# Designing a minibinder for a putative ovule protein from lamiids

Target sequence: MIASNYYPACPEPNKTLGLAPHSDHGGLTILMDNGIPGLQIKRSQTWYSVPSIPGTFVVNLGDYLEILSNGKYKSIEHRGVVNTEAACISVGVGHGPAMDAIVQPASPLIKEKSESAFRPIVYKDYIKAQQTTVKRGKSALHEIMTSFDD

Starting binder sequence: MKDDYVQLNGVFKFIGNNIVFRFFSITDEGEYIEIFATIADKKNDEVYLLDEEDEDEDEEESEEEEEDQLWLAKYIYNVLKKEFSEIYYQ

The two are predicted to dock like this:
Amino acid sequence: MIASNYYPACPEPNKTLGLAPHSDHGGLTILMDNGIPGLQIKRSQTWYSVPSIPGTFVVNLGDYLEILSNGKYKSIEHRGVVNTEAACISVGVGHGPAMDAIVQPASPLIKEKSESAFRPIVYKDYIKAQQTTVKRGKSALHEIMTSFDD
Amino acid sequence: MKDDYVQLNGVFKFIGNNIVFRFFSITDEGEYIEIFATIADKKNDEVYLLDEEDEDEDEEESEEEEEDQLWLAKYIYNVLKKEFSEIYYQ
């Protein structure tokens, strides 16, 4: 059993969700919002505001989950929107595998006529690649895709 | 058809002993649409789809999509059990 106390390198409680565009390297990030919208997600080169749904917790899918799902469920490239007067209060909890775990697609998500969309990688090595890349967004994830070689 | 993967935003809410998950996507026009929903029954440790079943769908592809949706919801439910077990023992 892999220990469940892993999380993104930093806790995520802050008054806005990251100002710079990024995706989370873990499996998922759970946010409690205070009813004030502050999250934008990127789709097809365009940024969209995510509406706040009262009484709910938000679940953002991370890079680890995209790898596990063999690319079926995409990690969310997101950024925070700075509010000039009202504080945007979010408490986030991140989850991921053990740092020494090998990350690769889960067997049920690799369909009979398809292959693995990602090369296996040790999780800590993936995090290092993500943190040291000069490109932004999801570039580290793209580097380990089996169909995305330069 | 089975390549209708989406960039999903999930939300969940506690209702009694259940956790309701709703999964949304944003279209290219910026519309926020619900794709599917599930319920996790904490008492019985089970997860079910809450979507309306449609007789017009191809059964084989519909079953595969349901399996994937349940896989995702079960993954999230298991994370919540592990990460929140000490907080939600009420």

All structures and binding outcomes here are computational predictions, and none has been measured.

## Step 1

Q: What does Y32W+L80I do to the starting binder, our first baseline?

A: Computed binding stays about level. In binder strand 3, the larger tryptophan keeps tyrosine's contact with target P51 and adds I41 and V50. In helix 2, isoleucine only grazes target I30, where leucine rested against it. The effects may offset each other. Neither mutation is kept.

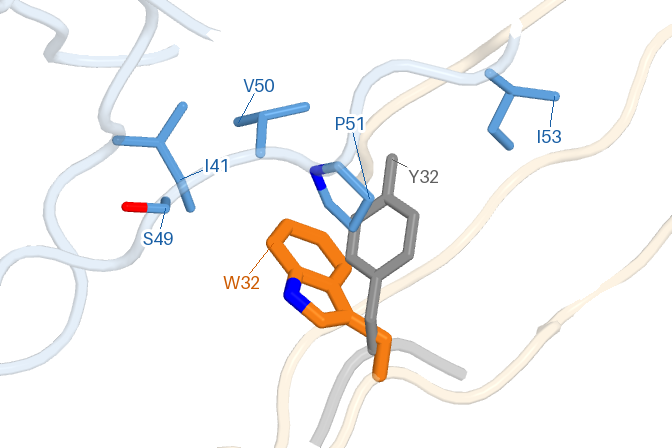
Y32W near target I41, V50 and P51, with the old side chain gray, the new one orange and target residues blue. These views use one predicted model apiece and draw its polar contacts as dashes; the text counts only contacts that most of the models share.

## Step 2

Q: What happens with E83Q in binder helix 2?

A: Computed binding hardly moves, and the baseline stands. Glutamate lies against target H95, while the uncharged glutamine meets V93 instead. The negative charge appears dispensable.

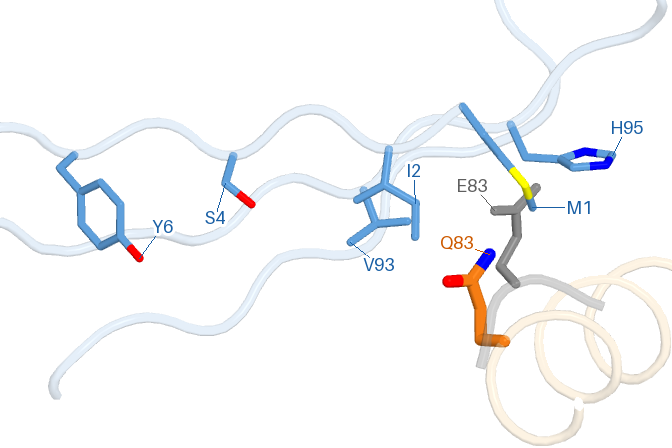
E83Q near target V93 and H95.

## Step 3

Q: How does F12L+D28F fare?

A: Computed binding goes down sharply, so both are discarded. F12, in binder strand 1, sat against target I30, F57 and V59, with a backbone hydrogen bond to F57. The loop residue D28 formed a salt bridge with target R43. Neither replacement holds a stable contact, and the binder shifts position. Either loss could be responsible.

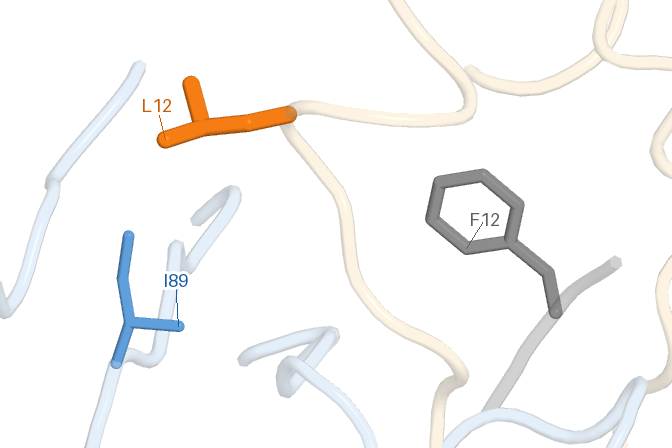
F12L with target I89, the old binder overlaid on the new pose.

## Step 4

Q: What about F12N alone?

A: Computed binding falls steeply, and the mutation is rejected. The binder can no longer be placed reliably on the target. Small, polar asparagine probably cannot cover the hydrophobic patch of target I30, F57 and V59. Together with step 3, this suggests a need for a large nonpolar side chain.

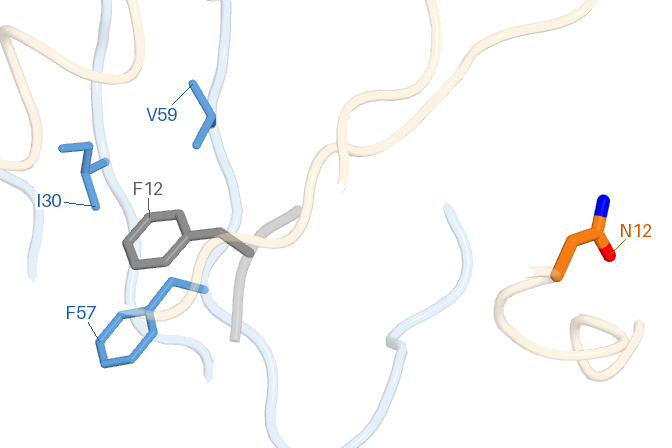
F12N overlaid on the earlier pose, beside target I30, F57 and V59.

## Step 5

Q: Does T27S in binder strand 2 make a difference?

A: Computed binding is essentially unchanged. Threonine only brushes target R43 and Y48. Serine, a methyl group smaller, makes a backbone hydrogen bond to R43, while binder F84 loses target I30. The baseline stays.

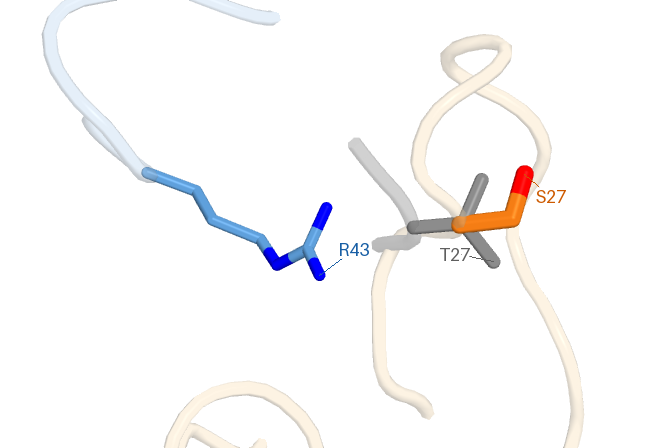
T27S beside target R43.

## Step 6

Q: What follows from F14Y+L72E?

A: Computed binding goes far down, with no dependable placement of the binder, and the pair is dropped. F14, in binder strand 1, lay against target F57, and L72, in helix 2, against target L65 and Y73. Burying a charge among such hydrophobic neighbors is usually costly, but this step alone cannot separate the mutations.

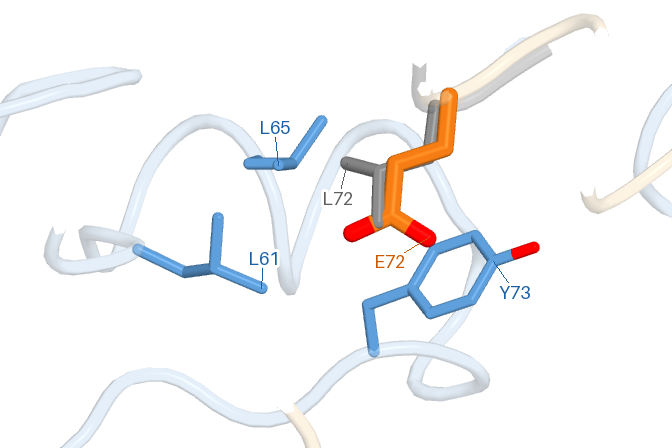
L72E with target L61, L65 and Y73.

## Step 7

Q: How does V11F in binder strand 1 compare?

A: Computed binding holds steady. Valine contacts target I53 and T56, whereas the bulkier ring reaches V50, P51, I53 and V58. Meanwhile, binder Y5 loses target K72 and K74, possibly cancelling any benefit. V11 remains.

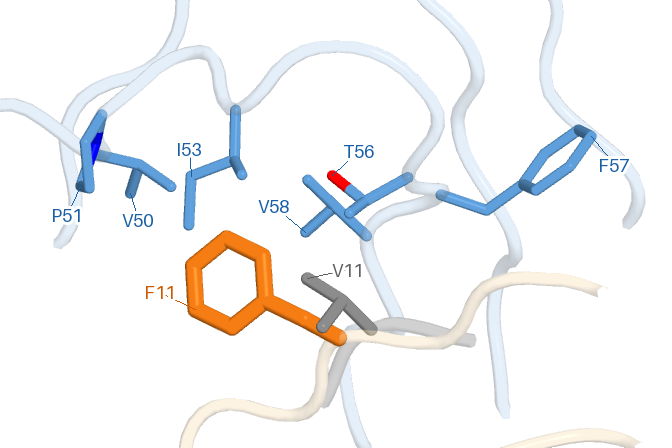
V11F among target V50, P51, I53, T56 and V58.

## Step 8

Q: What is the effect of K82L in binder helix 2?

A: Computed binding is about the same, so K82 stays. Lysine skims target M1, and leucine makes only glancing contact with M1, I2 and H95. The position seems too peripheral for a hydrophobic side chain to matter.

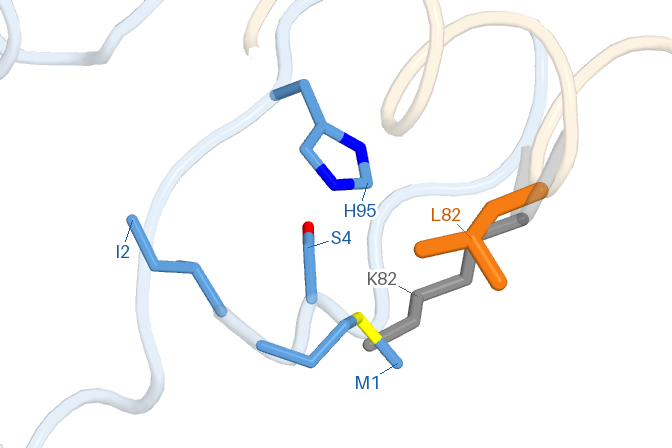
K82L near target M1, I2 and H95.

## Step 9

Q: What does F14Y do by itself?

A: Computed binding shows no real change, and the baseline is retained. Tyrosine lies against target F57 as phenylalanine did, so the added hydroxyl appears tolerated. That points to L72E as the likely cause of the drop in step 6.

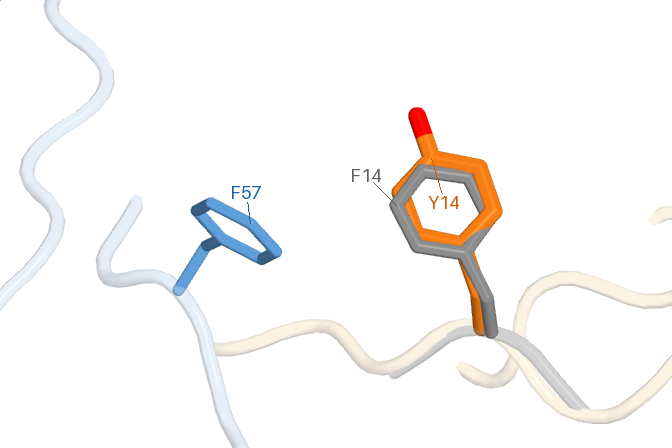
F14Y beside target F57.

## Step 10

Q: How does E83Y turn out?

A: Computed binding remains similar, and E83 stays. The aromatic ring keeps target H95 and adds V93, but binder F84 loses target I30, as it did with E83Q. Position 83 seems to accept acidic, neutral polar and aromatic side chains alike.

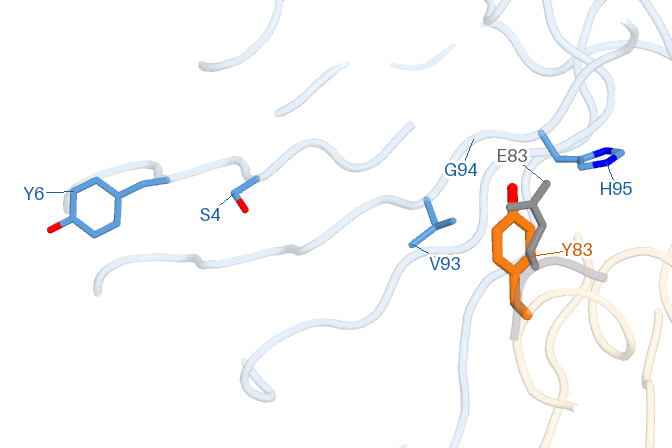
E83Y near target V93 and H95.

## Step 11

Q: What comes of N9I in binder strand 1?

A: Computed binding goes up, making this the new baseline. Asparagine made only faint contact with target I41, V50, V59, N60 and I76. Isoleucine settles against I41, V50 and V58, and its branched, nonpolar side chain probably suits that hydrophobic surface better. Elsewhere, binder F84 gains target V93 and H95, and binder I87 gains I30.

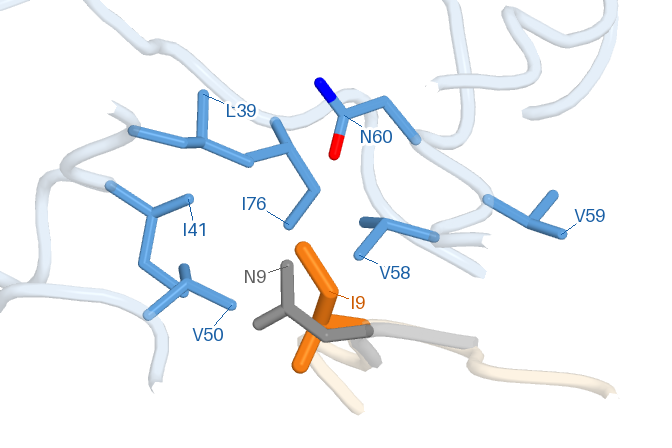
N9I among target I41, V50 and V58.

## Step 12

Q: What does the neighboring mutation G10P do?

A: Computed binding stays near that of the N9I baseline. Proline preserves glycine's backbone hydrogen bond with target V59, and its ring adds contact with V59 and L61. However, binder I9 loses target V58 and binder L72 loses L61. The apparent trade is not carried forward.

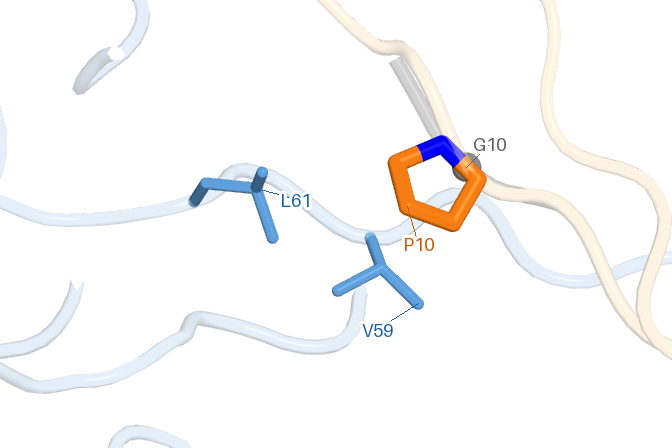
G10P beside target V59 and L61.

## Step 13

Q: Where does G30M+L72F leave the design?

A: Computed binding goes down a long way, and neither mutation is kept. In binder strand 3, methionine leans on target Y48, which glycine scarcely reached. F72 meets target L61, L65 and Y73, just as leucine did. Binder Q69 loses its backbone hydrogen bond to target Y73, and binder F84 loses V93 and H95. Added bulk at either site may disturb the fit, though the contacts do not clearly explain so large a fall.

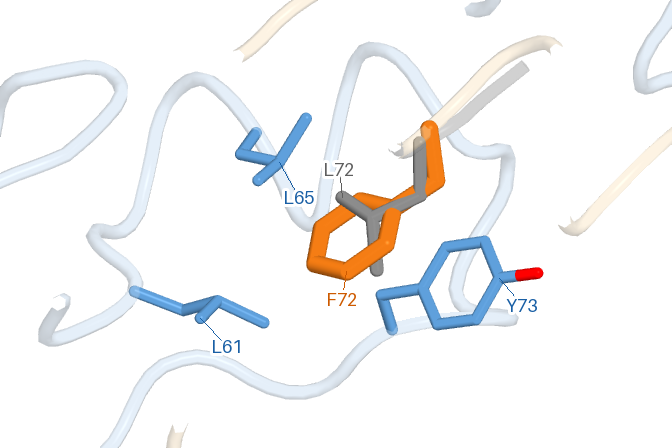
L72F with target L61, L65 and Y73.

## Step 14

Q: What is the result of T27N+F84M?

A: Computed binding rises, and both join N9I in the baseline. Binder N27, like threonine, is only loosely in touch with target R43. In the loop after helix 2, M84 keeps phenylalanine's partners, target I30, V93 and H95, while binder I87 gains V93. Flexible methionine may let this region fit more closely, but neither mutation is tested alone.

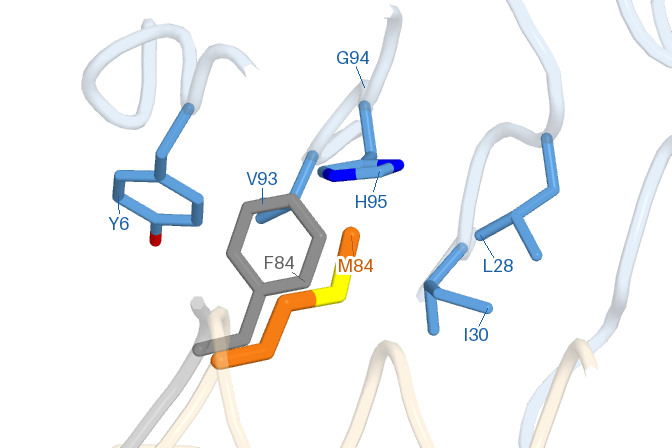
F84M among target I30, V93 and H95.

## Step 15

Q: How does V6N in binder helix 1 play out?

A: Computed binding goes down, so V6 stays. Polar asparagine retains valine's contact and backbone hydrogen bond with target K74, and adds K72. Yet binder M84 loses target I30 and V93, and binder E83 trades H95 for V93. Those losses may matter, but the local contacts do not explain the decline.

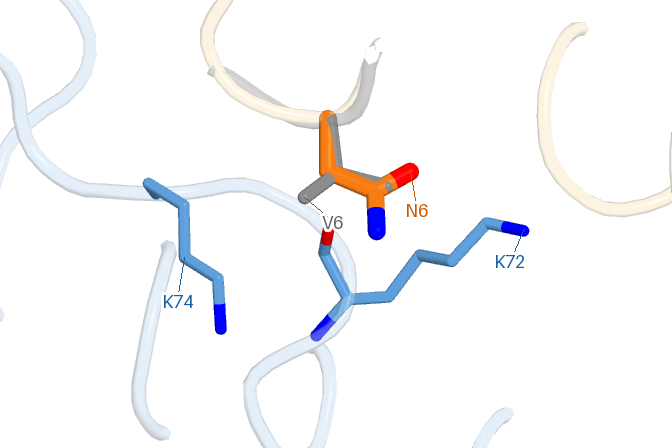
V6N beside target K72 and K74.

## Step 16

Q: What happens with I26H+V79I?

A: Computed binding declines, and the pair is set aside. In binder strand 2, the more polar histidine keeps target I41, Y48 and the backbone hydrogen bond to R43, but no longer rests against R43. In helix 2, I79 meets target L28 and H95 as valine did. Binder E83 and M84 lose target H95, and binder I87 loses I30, perhaps through crowding. Either mutation could be the cause.

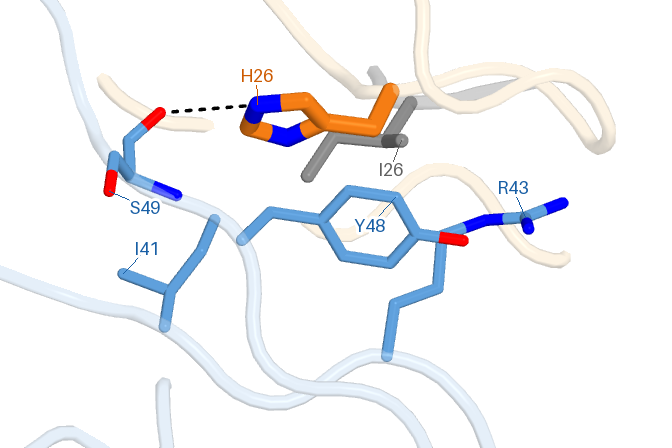
I26H with target I41, R43 and Y48.

## The best design

The best design by computed binding comes from step 14 and carries N9I+T27N+F84M.

Final binder sequence: MKDDYVQLIGVFKFIGNNIVFRFFSINDEGEYIEIFATIADKKNDEVYLLDEEDEDEDEEESEEEEEDQLWLAKYIYNVLKKEMSEIYYQ

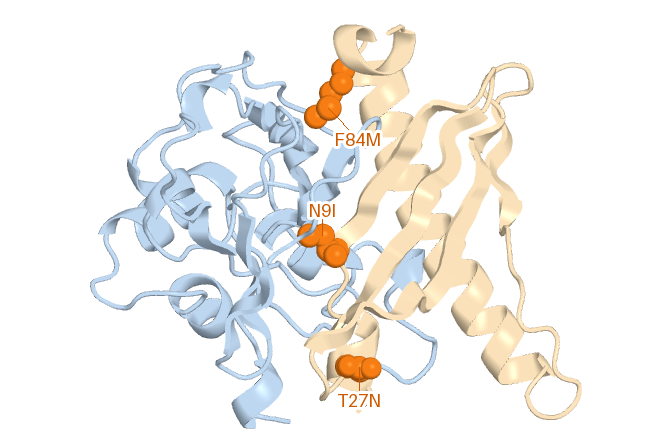
The final complex, with the target pale blue, the binder pale orange and side chains that differ from the start as orange spheres.

## What this target wants

The predictions favor a binder strand that hydrogen-bonds to the backbone of target F57 and V59 while covering nearby hydrophobic side chains. That means a large nonpolar residue such as phenylalanine at binder position 12 and isoleucine at 9, against target I41 and V58. Either phenylalanine or tyrosine serves at 14.

In the modelled complex, binder W71, L72 and Y75 cover the area around target L65, L68 and Y73, and leucine is the best-supported choice at 72. Binder M84 and I87 supply nonpolar contact with target I30 and V93. Binder D28, E64, E65 and D68 form salt bridges with target R43, K72 and K111, though none is tested alone.

The predictions argue against asparagine at binder positions 6 and 12, probably against a negative charge at 72, and against the combinations F12L+D28F, G30M+L72F and I26H+V79I. Extra contacts alone are no guarantee, since those added at 10, 11 and 83 leave computed binding about the same.